Student: The target is FlgN from Marinospirillum: MSTNSTQAFKDLLLVAIGNLKKLLQVVEQEYQLLQTGASDAEELEALTEKKNQLLQQIEVDVDQRKEFLKTQDLNPDMDGLESFFASLPEANAAALRKGWNQLISLLEKIHQQNNINGRLINRALQHFDVLLNAMQETQGKVRVYHPSGGAGDLNIPRNLGKA

The starting binder is: MTEEEKEARLEELDKEGGKLFLRIVFSEPGTPEVKEATRRKEEVQKEMLDLDPEVAEEMLRSERQFFVNLRNNVRELDDRFFNGRR

Tutor: Every structure and effect here comes from computational prediction of the interface, not from measurement.

Student: The first step is Arg64Pro/Phe81Tyr, in the binder's third helix. Arg64 touches target Phe128 and forms a salt bridge with Asp129, while Phe81 sits among target Leu23, Leu55, Ile58 and Leu107. What happens?

Tutor: Binding is predicted to diminish sharply, and no reliable bound structure emerges. Proline may disrupt the helix, and tyrosine's hydroxyl may suit a hydrophobic patch poorly, but their effects can't be separated.

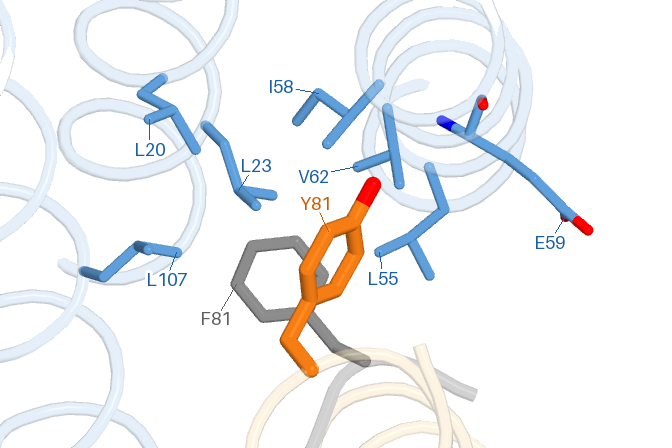
Phe81Tyr near target Leu23, Leu55, Ile58 and Leu107, with the old side chain gray, the new one orange and target residues blue. Dashes in these pictures mark polar contacts in a single prediction; the text follows the consensus of the predictions, so the two can differ.

Student: What about Leu77Ile, in the same helix? The leucine rests against target Lys51, Leu55 and Asn114.

Tutor: This is predicted to diminish binding. Isoleucine keeps those neighbors, but binder Phe81 loses target Leu107. Branching closer to the backbone may fit this helical site less well.

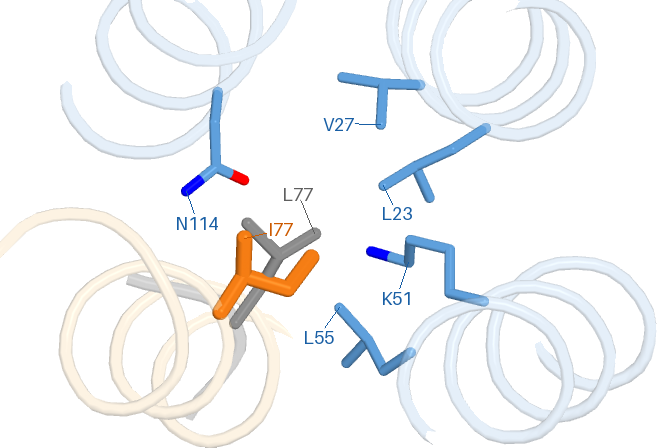
Leu77Ile beside target Lys51, Leu55 and Asn114.

Student: Next is Leu49Phe/Val68Lys/Val74Ala/Phe82Tyr. Leu49, in the second helix, touches target Met135, Thr138 and Gln139. In the third, Val68 meets target Leu125, Val74 target Asn114, and Phe82 target Leu107 and His111.

Tutor: Predicted binding diminishes greatly, and the binder shifts. Phe49 and Lys68 only graze the target, Ala74 keeps just its backbone hydrogen bond to target Asn114, and Tyr82 loses target Leu107. Thinner packing at several sites probably adds up.

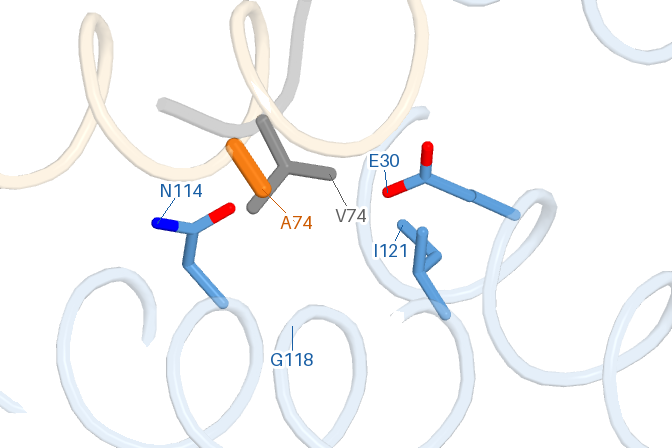
Val74Ala near target Asn114, Gly118 and Ile121.

Student: And Leu49Asn/Leu60Trp/Leu77Trp/Phe82Leu? The position we haven't met, Leu60 in the third helix, contacts target Phe128, Leu131 and Leu132.

Tutor: These changes are predicted to diminish binding severely. Both tryptophans reach additional target residues and Asn49 hydrogen-bonds to target Gln139, but Leu82 loses target Leu107 and the binder moves. The bulky rings may displace it, though no single change can be blamed.

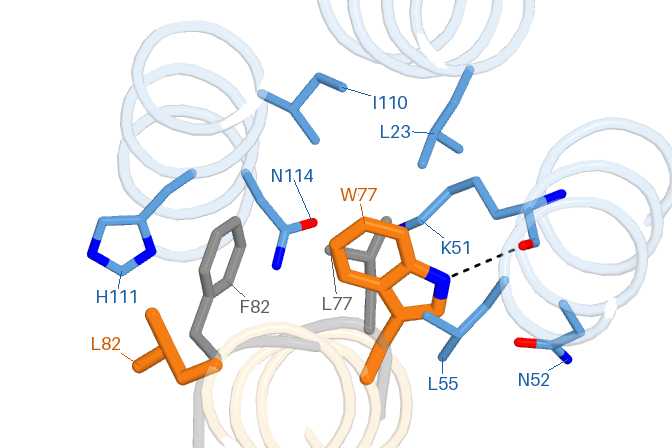
Leu77Trp/Phe82Leu among target Lys51, Leu55, Ile110 and His111.

Student: Leu22Pro is in the first helix, where the leucine lies against target Gln35, Thr36 and Gly37. How does it fare?

Tutor: It is predicted to boost binding and becomes the running best, replacing the starting design. Proline retains target Gln35 and Gly37, where a helix gives way to a loop. A compact, rigid residue might suit that corner, but the contacts don't explain the gain.

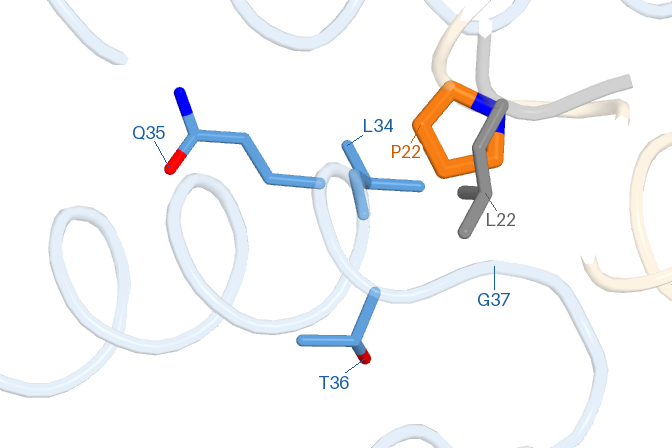
Leu22Pro beside target Gln35, Thr36 and Gly37.

Student: On that background, what does Leu77Lys do to the site by target Lys51, Leu55 and Asn114?

Tutor: Binding is expected to diminish. Lysine trades target Asn114 for Asn52, the binder shifts, and its Val74 loses the hydrogen bond to Asn114. A positive charge beside target Lys51 may be unwelcome. Taken with isoleucine, this suggests that leucine's shape and hydrophobicity both matter.

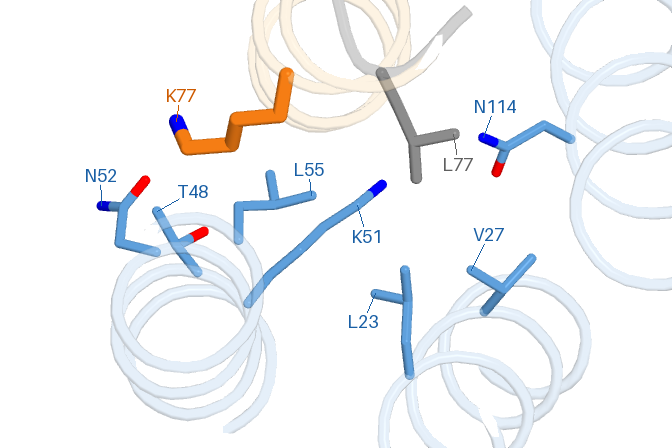
Leu77Lys near target Lys51, Asn52, Leu55 and Asn114.

Student: Then Gln45Ile, in the second helix. The glutamine touches target Leu131 and hydrogen-bonds to its backbone.

Tutor: The prediction is diminished binding. Isoleucine contacts target Leu131 and Met135 but can't make that bond, and binder Leu60 loses target Phe128 and Leu131. Disturbed packing nearby may contribute.

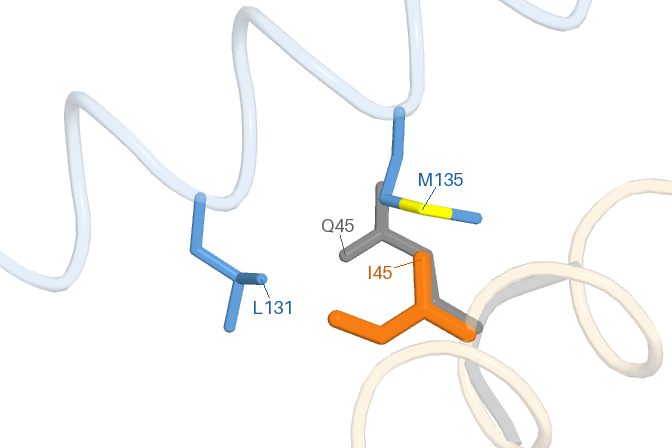
Gln45Ile by target Leu131 and Met135, with the old binder laid onto the new pose.

Student: How about Phe67Gln? That third-helix ring lies on target Ala124, Leu125 and Phe128.

Tutor: This alone is predicted to diminish binding drastically. Glutamine has the same neighbors, but a polar amide presumably can't replace a broad aromatic ring on a hydrophobic surface.

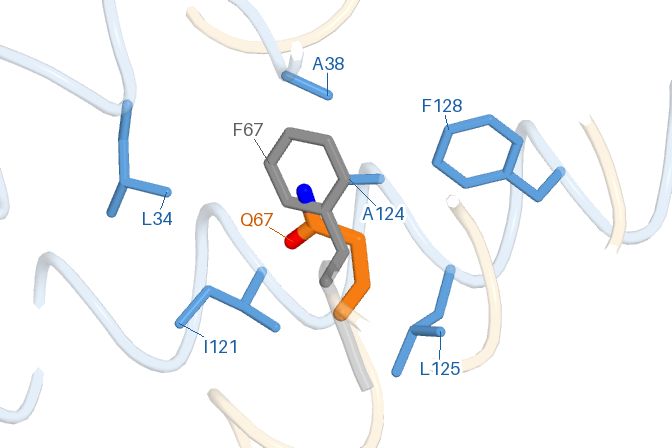
Phe67Gln against target Ala124, Leu125 and Phe128.

Student: Now Lys35Leu/Glu42Leu/Gln45Val/Leu60Val. In the second helix, Lys35 has no consistent target partner, Glu42 grazes target Leu131, and Gln45 hydrogen-bonds to it. Leu60 covers target Phe128, Leu131, Leu132 and Met135.

Tutor: Together they are predicted to boost binding, and all join the running best. Leu42 meets target Leu131, Val45 target Leu131 and Met135, and Val60 target Leu132 and Met135, while Leu35 still lacks a partner. They plausibly form a better hydrophobic surface together. Gln45's hydrogen bond disappears here too, so it seems dispensable in this setting.

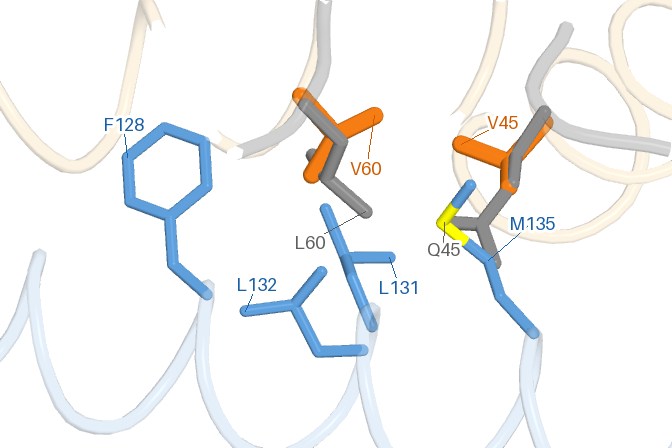
Gln45Val/Leu60Val around target Phe128, Leu131, Leu132 and Met135.

Student: What of Val25Met? This first-helix valine contacts target Leu120 and Ala124, with a backbone hydrogen bond to Arg123.

Tutor: Modelled binding diminishes. Methionine preserves those interactions, so the cause is unclear. Binder Phe67 loses target Leu34, hinting that the longer side chain rearranges nearby packing.

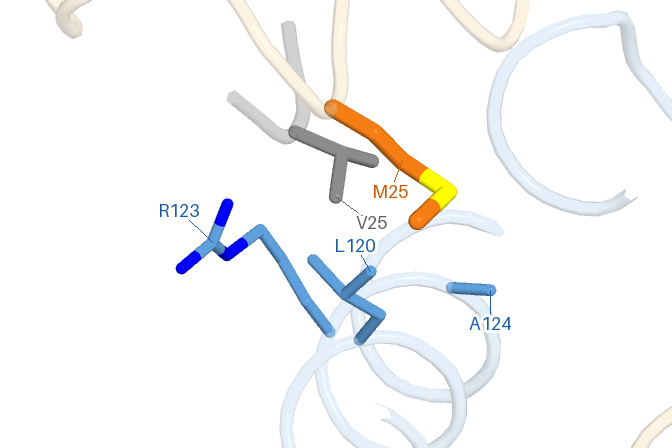
Val25Met beside target Leu120, Arg123 and Ala124.

Student: Next is Lys41Ser/Glu63Gly/Arg71Gln/Asn73Ser. Lys41 touches target His127 and Leu131, Glu63 target Phe128, and Arg71 target Ile121 and Leu125. Asn73 hydrogen-bonds to target Glu30, Thr48 and Lys51.

Tutor: Predicted binding is about unchanged, so the running best stands. Ser41 and Gly63 make only glancing contact, Gln71 adds a hydrogen bond to target Asn122, and Ser73 bonds to target Lys51. Gains may offset losses, or these positions may contribute little.

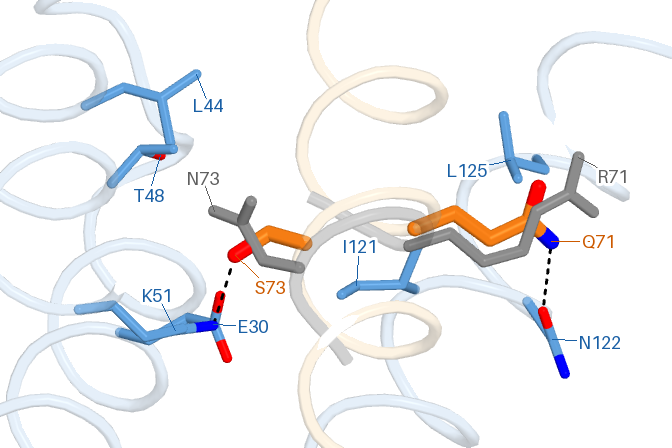
Arg71Gln/Asn73Ser near target Thr48, Lys51, Asn122 and Leu125.

Student: And Phe66Val/Leu70Lys, in the third helix? Phe66 covers target Ser39, Asp40, Ala41 and Leu44, while Leu70 meets target Glu30, Leu34 and Ile121.

Tutor: Binding is predicted to stay roughly level, and neither change is kept. Lys70 gains a salt bridge to target Glu30 and hydrogen bonds to Thr48 and the Leu44 backbone. These may compensate for Val66 scarcely reaching the target.

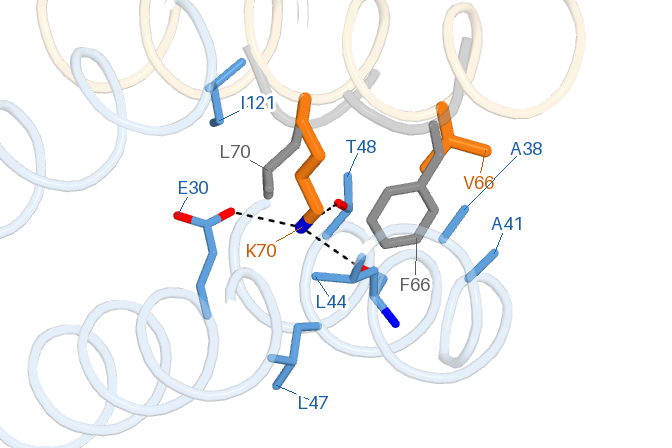
Phe66Val/Leu70Lys among target Glu30, Ala41, Leu44 and Thr48.

Student: What about Phe21Val/Phe66Tyr? Phe21, in the first helix, touches target Ala124 and Phe128, and Phe66 has the partners just described.

Tutor: The pair is predicted to boost binding and enters the running best. Val21 keeps only target Phe128, while Tyr66 retains all the old ring's neighbors. Its hydroxyl may suit the target's polar Ser39 and Asp40 loop, or valine may relieve crowding, but neither change is isolated.

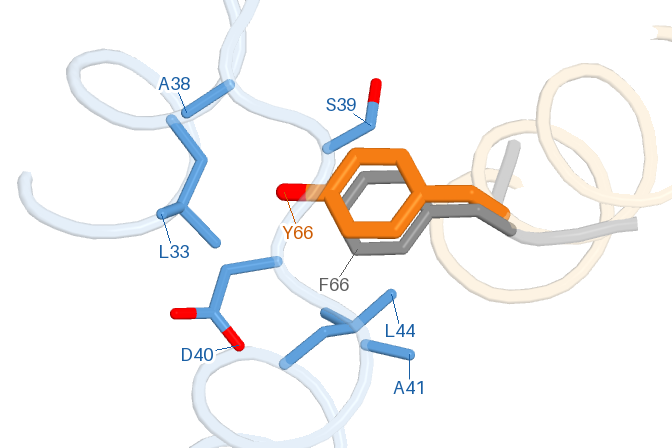
Phe66Tyr beside target Ser39, Asp40, Ala41 and Leu44.

Student: Then Lys41Tyr/Phe67Leu/Arg71Lys/Arg80Tyr. Lys41 meets target His127 and Leu131; Phe67 target Leu34, Ala124, Leu125 and Phe128; and Arg71 target Leu125. Arg80 touches target Leu55 and forms a salt bridge with Glu59.

Tutor: Binding is predicted to diminish steeply. Tyr41 and Lys71 gain hydrogen bonds to target His127 and Asn122, respectively, but Tyr80 forfeits the salt bridge and Leu67 trades target Leu34 for Ile121. Given the glutamine result, losing the Phe67 ring is a plausible contributor.

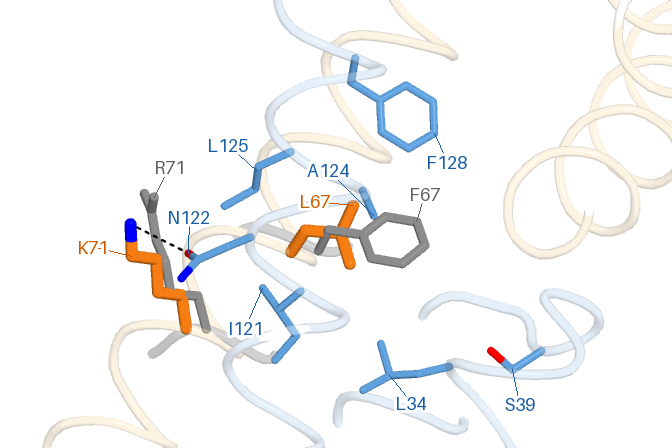
Phe67Leu/Arg71Lys near target Ile121, Asn122, Leu125 and Phe128.

Student: How does Glu57Ile fare? This third-helix glutamate forms a salt bridge with target Lys141.

Tutor: Predicted binding hardly moves, and the change isn't kept. Isoleucine lies against target Met135 instead, perhaps an even trade of charge pairing for hydrophobic contact.

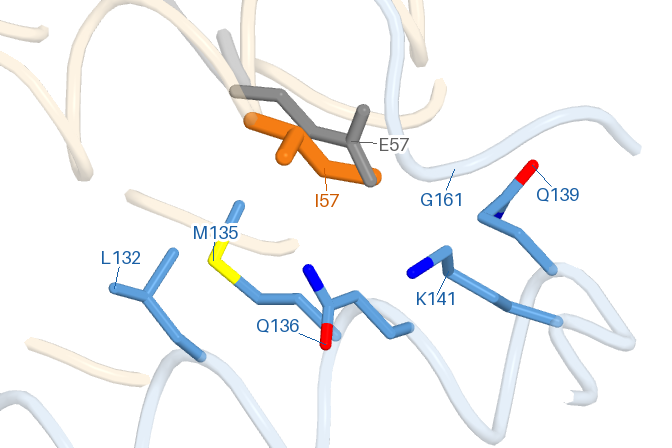
Glu57Ile near target Met135, Gln136 and Lys141.

Student: Which design is best overall?

Tutor: The one carrying Phe21Val/Leu22Pro/Lys35Leu/Glu42Leu/Gln45Val/Leu60Val/Phe66Tyr, which together are predicted to boost binding greatly over the start. Its sequence is: MTEEEKEARLEELDKEGGKLVPRIVFSEPGTPEVLEATRRKLEVVKEMLDLDPEVAEEMVRSERQYFVNLRNNVRELDDRFFNGRR

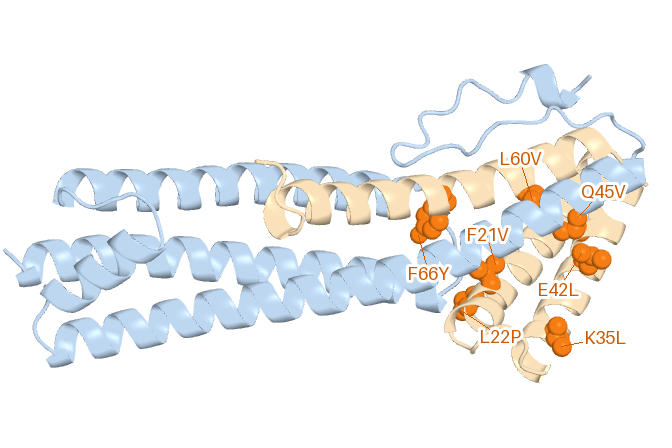
The final complex, with the target pale blue, the binder pale orange and side chains that differ from the start as orange spheres.

Student: So what does FlgN want from a binder?

Tutor: The predictions favor well-fitted hydrophobic packing, most clearly binder Phe67 on target Ala124, Leu125 and Phe128, and binder Leu77 by target Lys51 and Asn114. They also favor proline at binder position 22 and valine at 25. With support only from combined changes, they favor aliphatic residues at 42, 45 and 60 around target Leu131 and Met135, and valine at 21 with tyrosine at 66.

Binder Phe81 and Phe82, and the salt bridges from Arg64 and Arg80 to target Asp129 and Glu59, look worth keeping, though none is changed alone. Binder positions 57, 63, 70 and 73 appear more tolerant. The predictions argue against removing the ring at 67, replacing leucine at 77, lengthening the side chain at 25 and, less certainly, putting proline within the third helix.